Q: The target is a BON domain-containing protein from Planctomycetota.

Target sequence: MTTASIDDIRPRAQAALASSPIYELRDLQVQDRSGVLLICGAVSSFYHKQLAQEVVRSVCKGIEVVNSIHVE

Starting nanobody, numbered sequentially: QVQLQESGGGLVQPGGSLRLSCAASGSIGNILYMGWYRQDPGKGRELVALIFSSGSIFYAGSVKGRFTISRDNAKNTVYLEMSSLKPEDTAVYYCNALVWTTDGILQAFWGQGTQVTVSS

Predicted starting complex, target first:
Amino acid sequence: MTTASIDDIRPRAQAALASSPIYELRDLQVQDRSGVLLICGAVSSFYHKQLAQEVVRSVCKGIEVVNSIHVE
Amino acid sequence: QVQLQESGGGLVQPGGSLRLSCAASGSIGNILYMGWYRQDPGKGRELVALIFSSGSIFYAGSVKGRFTISRDNAKNTVYLEMSSLKPEDTAVYYCNALVWTTDGILQAFWGQGTQVTVSS
């Protein structure tokens, strides 16, 4: 198993959201902000906001995730 | 390559119970999550339940309190215990997993689906 950096993990987190069968998660964006992953975009419910966070956290153990998704 | 094999579907009366199983096999490096989606014909797949590698569990609101997801990590198998079944739970249930393969590819995999029918 190779050691992953945040530069490797951001694209993987983005891909995990894009590969989700839950369509609302597919357009969310993941940004690298000084070693922290920021999740951006909009979803229709707090449930989807929390689900997106767990998807990203499943990819990036040990890296802080900030959830900036808007519920609309 | 990763294969997901579902079992346990069938016909059940309202208020009844079923247990679904899904075993993952093949070129598995890490499973990030496994879970269940369901689908009516002509519609998209709807989340039912997911269990993440962290141990976090998510349920759709329509099944919370009635369905329980669990995992046997040693067997790469996920289970869905369904109780208090309603006609609206009728669907094809698909196992889903997000997996790092041994080739280092992050990929979602799906089972073939198992029919659950809740009817008098």

A: All structures and outcomes here are computed predictions, and none is a measurement.

Q: What comes of the first trial, S to T at position 56 in the binder's CDR2?

A: It ranks better and becomes the running best. The starting design has no reliable placement, whereas T56 rests against the target's helical E54. Threonine's extra methyl group may help it settle there.

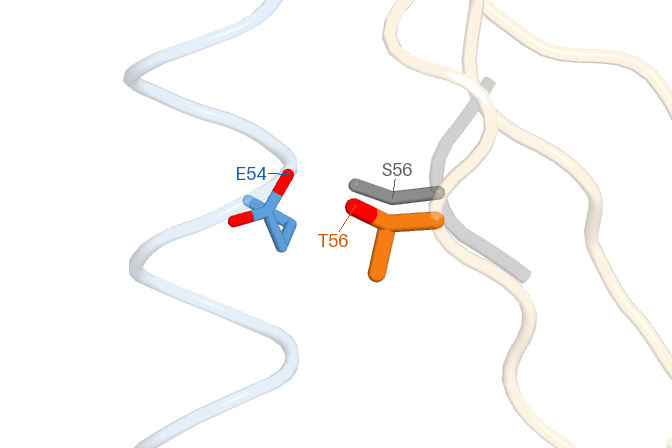
S to T at position 56 beside target E54, with the old side chain gray, the new orange and target residues blue. Here and below, any dashes link polar atoms that lie close in one sampled model; a bond that most other predictions lack is treated as absent in the text.

Q: Next come F to M at position 52, Y to H at 59 and L to I at 106.

A: The variant ranks worse, and its placement is uncertain. Previously, F52 lay against target L51, E54 and V55, Y59 made a backbone hydrogen bond to target Y47, and L106 in CDR3 met target A16. No single swap can be blamed.

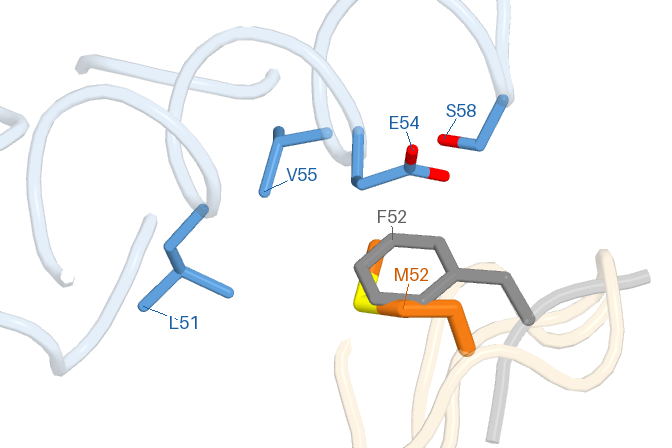
F to M at position 52, with target L51, E54, V55 and S58.

Q: What about F to W at position 58, Y to R at 59 and W to E at 100?

A: This also ranks worse, with no dependable pose. F58 had covered target Y47, Q50, L51 and E54, and W100 had leaned on target M1 and R12. Glutamate could in principle pair with that arginine, but it gives up tryptophan's broad surface.

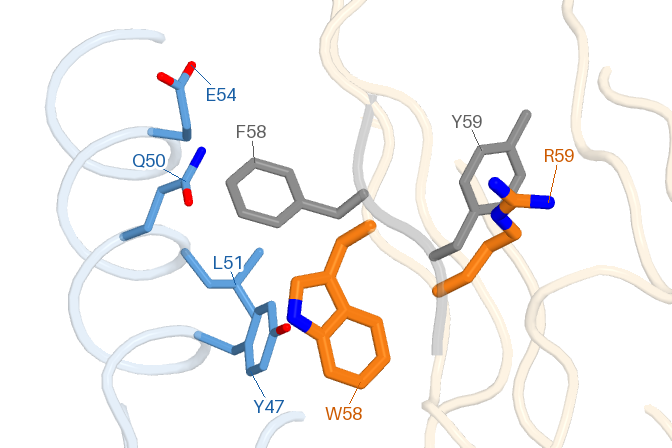
F to W at position 58 and Y to R at 59, near target Y47, Q50, L51 and E54.

Q: And Y to F at position 33, in CDR1?

A: It is expected to be a weaker binder, and the pose becomes uncertain. Y33 only grazed target V55, so the contacts don't explain why losing its hydroxyl matters.

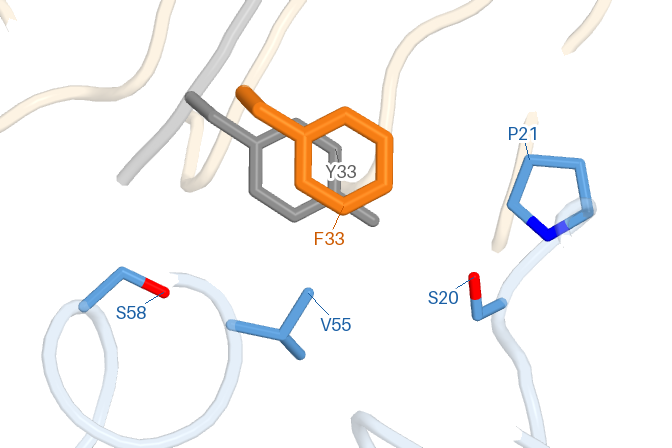
Y to F at position 33, with target S20, P21, V55 and S58.

Q: How does L to D at position 98, in CDR3, fare?

A: It ranks far worse. L98 lightly touched target A16, and with aspartate no clear pose emerges. A charge is probably costly beside that small nonpolar side chain.

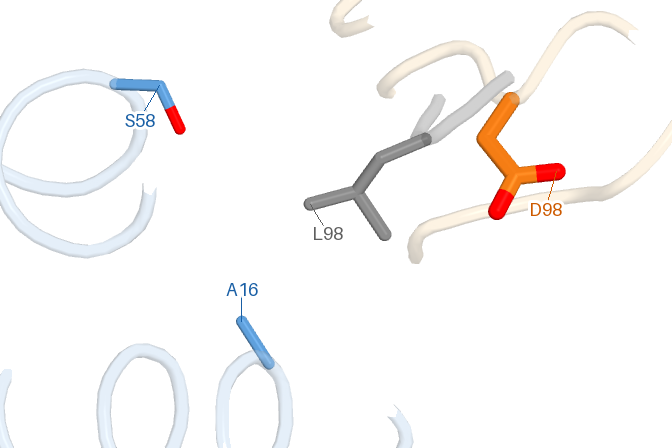
L to D at position 98, near target A16 and S58.

Q: Take L to T at position 32, F to K at 52 and F to A at 58.

A: A far weaker binder is expected, with no settled pose. L32 had sat against target S58 and V59, and both phenylalanines lay along the same helix. Removing so much nonpolar surface at once is the likely cause.

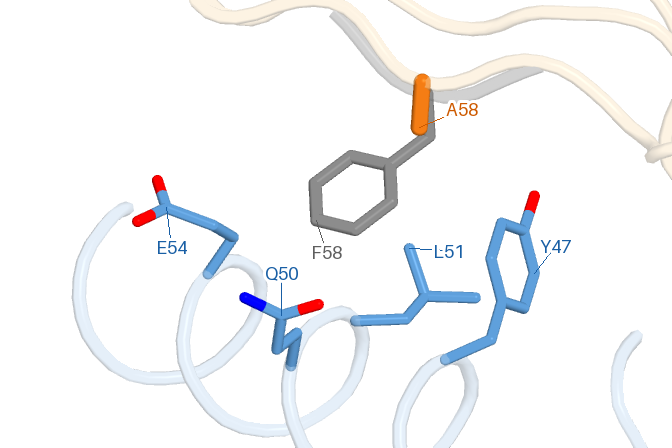
F to A at position 58, overlaid on the earlier pose, with target Y47, Q50, L51 and E54.

Q: What of T to I at position 56 with L to W at 98?

A: The pair ranks worse and cannot be placed reliably. Isoleucine removes a hydroxyl beside target E54, and tryptophan adds bulk near target A16. Either could be responsible.

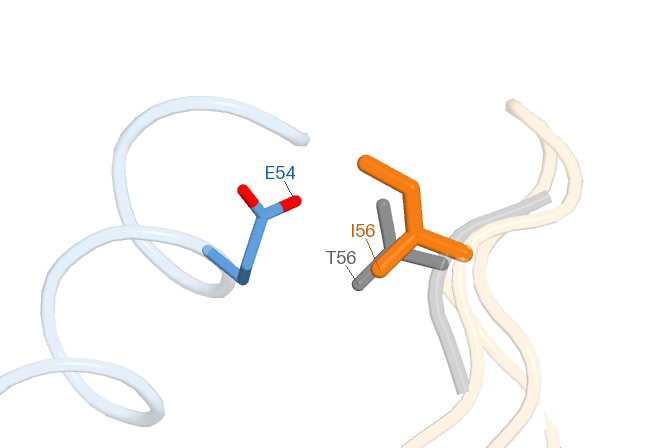
T to I at position 56, overlaid on the earlier pose, beside target E54.

Q: Now N to E at position 30, F to M at 58 and A to Q at 108?

A: This ranks far better and takes over as the running best. N30 and A108 had no consistent contacts, but E30 forms a salt bridge with target K61, and Q108 reaches target S19 and P21. M58 keeps target Y47, Q50 and L51 while losing E54.

Elsewhere, binder Y33 settles against target V55, and binder L47 picks up target L51 as F52 lets it go. The new contacts at 30 and 108 plausibly help, though the swaps share the credit.

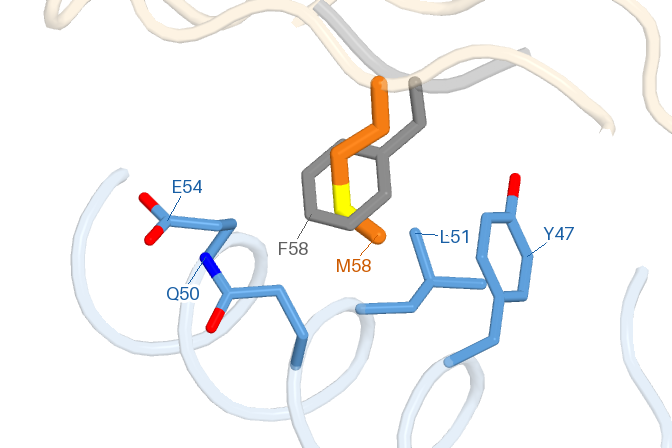
F to M at position 58, with target Y47, Q50, L51 and E54.

Q: From there, L to I at position 32, F to D at 52 and Y to R at 59?

A: The design ranks far worse and loses its defined pose. L32 had touched target S58, and Y59's backbone had bonded to target Y47. Aspartate replaces a ring lying on target E54 and V55, so charge repulsion may contribute.

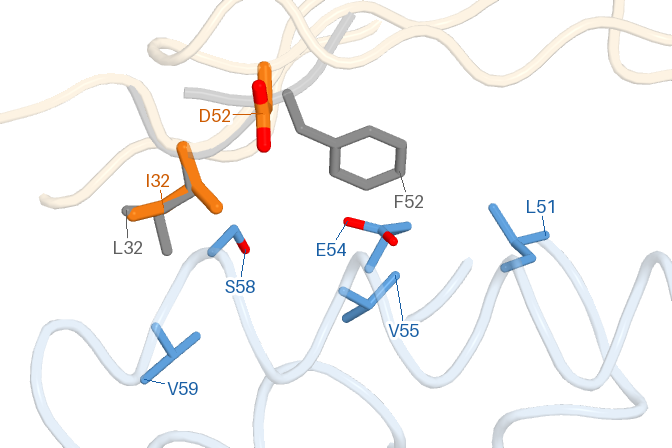
L to I at position 32 and F to D at 52, overlaid on the earlier pose, with target L51, E54, V55, S58 and V59.

Q: What does Q to T at position 108 do alone?

A: It gives a design expected to be a weaker binder. Glutamine lay against target S19 and P21, while threonine only brushes S19. The shorter side chain seems unable to reach the loop.

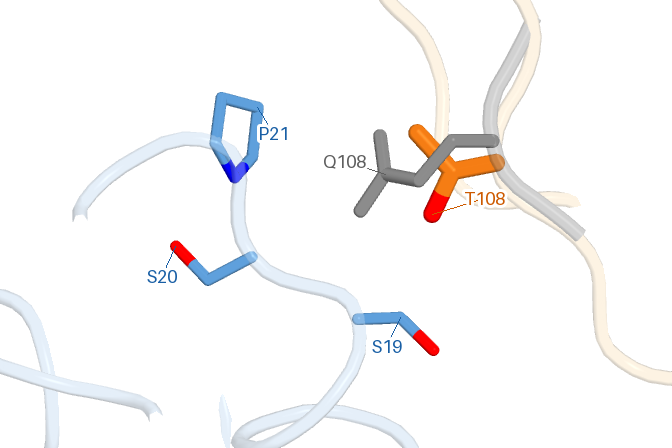
Q to T at position 108, beside target S19, S20 and P21.

Q: And L to R at position 50 with F to H at 52?

A: Together they rank far worse, leaving the placement unresolved. L50 had skimmed target L51, and F52 had covered target E54 and V55. Both replacements are more polar, which probably suits that leucine and valine poorly.

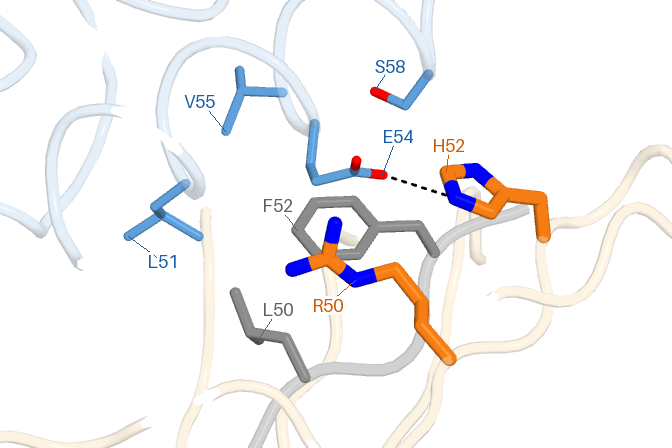
L to R at position 50 and F to H at 52, with target L51, E54, V55 and S58.

Q: How about L to N at position 32, F to R at 52 and M to I at 58?

A: The expectation is a far weaker binder, with no reliable pose. All three original residues lay along the target helix running through Y47 and S58. Arginine might complement target E54, but this combination sacrifices nonpolar packing.

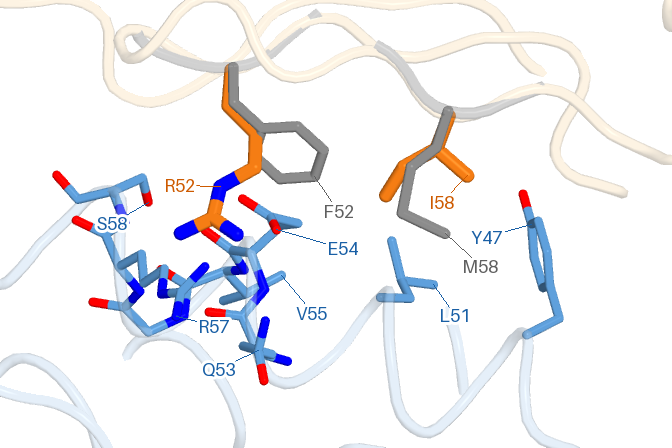
F to R at position 52 and M to I at 58, overlaid on the earlier pose, along target residues including Y47, L51, E54 and V55.

Q: Consider E to T at position 30, Y to F at 33 and S to R at 54.

A: That ranks far worse, and the binder sits differently. The salt bridge to target K61 disappears, and residue 33 moves from target V55 to L51. Where serine grazed target E54, arginine presses against both E54 and R57. The lost bridge and the neighboring positive charges may both hurt.

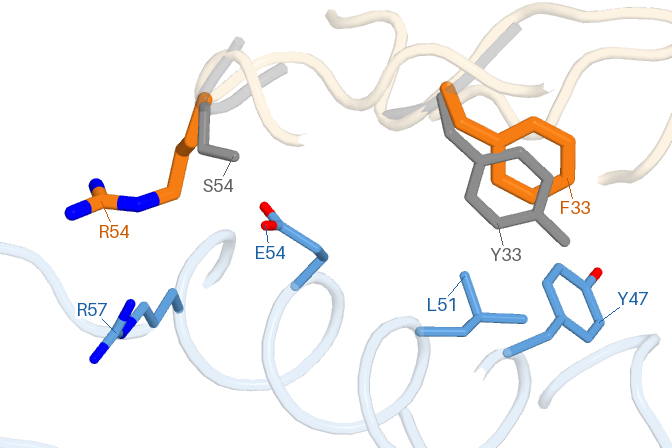
Y to F at position 33 and S to R at 54, with the old binder overlaid on the new pose, near target Y47, L51, E54 and R57.

Q: What follows from S to G at position 53, T to I at 56 and Q to E at 108?

A: It ranks worse, in a changed pose. Residue 53 trades faint contact with target S58 and K61 for faint contact with E54. Residue 56 shifts from target E54 to Q50, and E108 keeps target P21 but loses S19. The shift makes individual effects hard to separate.

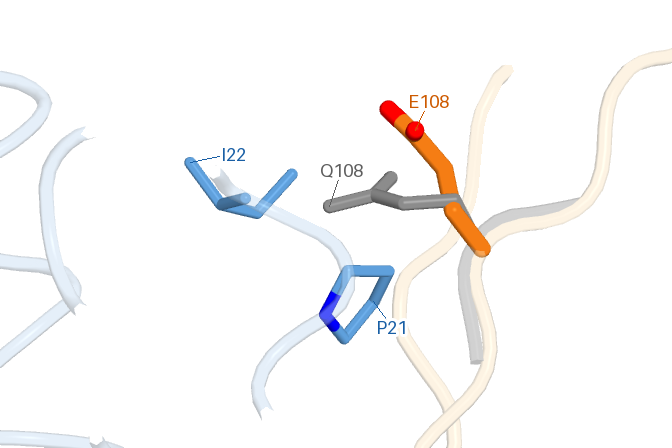
Q to E at position 108, with the old binder overlaid on the new pose, beside target P21 and I22.

Q: And L to Y at position 32 with M to F at 58?

A: This is expected to be a stronger binder and becomes the running best. L32 rested only on target S58, whereas Y32 spans target R12, S58 and V59 and hydrogen-bonds to R12. F58 regains target E54, and target L51 passes from binder L47 back to F52. The larger rings plausibly cover more of the helices, though neither swap is isolated.

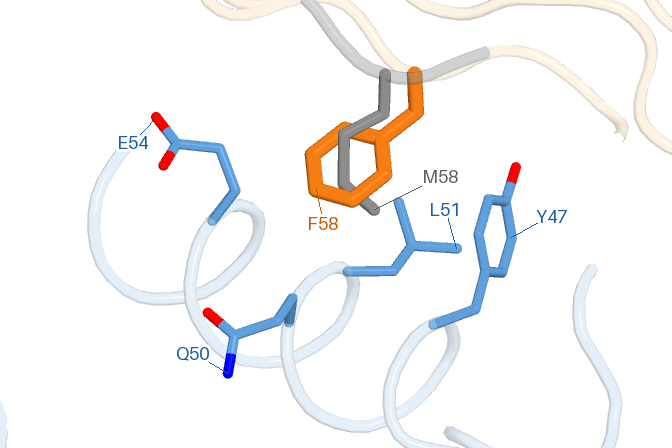
M to F at position 58, with target Y47, Q50, L51 and E54.

Q: What about F to L at position 52 with F to M at 58?

A: It ranks far worse, and no firm pose remains. Both rings had shared target L51 and E54. Methionine at 58 served in an earlier running best, so suspicion falls on losing F52, or both rings together.

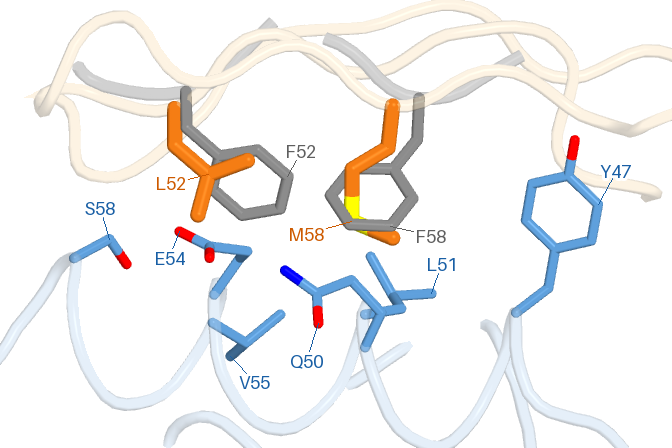
F to L at position 52 and F to M at 58, with target Y47, Q50, L51, E54, V55 and S58.

Q: Which design is best overall?

A: The one that gains Y32 and restores F58. It ranks far better than the start, has a confidently predicted interface, and carries four changes: E30, Y32, T56 and Q108.

Final sequence: QVQLQESGGGLVQPGGSLRLSCAASGSIGEIYYMGWYRQDPGKGRELVALIFSSGTIFYAGSVKGRFTISRDNAKNTVYLEMSSLKPEDTAVYYCNALVWTTDGILQQFWGQGTQVTVSS

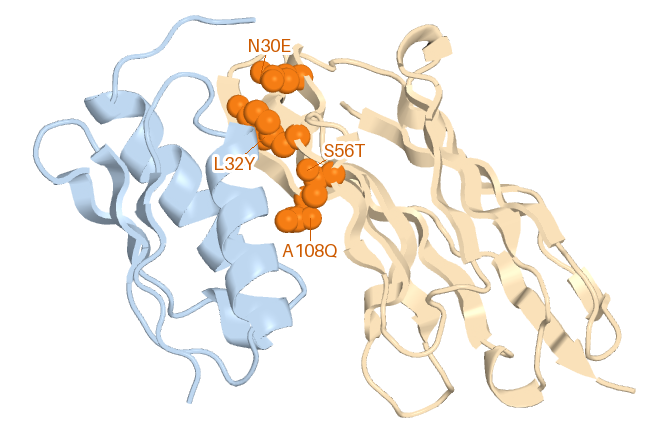
The final complex, with the target pale blue, the binder pale orange and side chains that differ from the start as orange spheres.

Q: What does this target want from a binder?

A: The predictions favor nonpolar cover for the helix bearing target Y47, L51 and V55, chiefly from F52 and F58, with methionine tolerated at 58. Binder L47, T56 and the backbone of Y59 add support. They also favor an acid at 30 for target K61, and a hydrogen-bonding ring at 32 for target R12.

Binder L98, W100 and L106 supply nonpolar contact along target R12, A15 and A16. The loop around target P21 suits a long, neutral glutamine at 108, alongside framework Y37 and W110.

The predictions argue against aspartate at 98, shortening residue 108 and removing the hydroxyl of Y33. With less certainty, since those swaps come in combinations, they disfavor replacing F52 or placing a positive charge near target R57.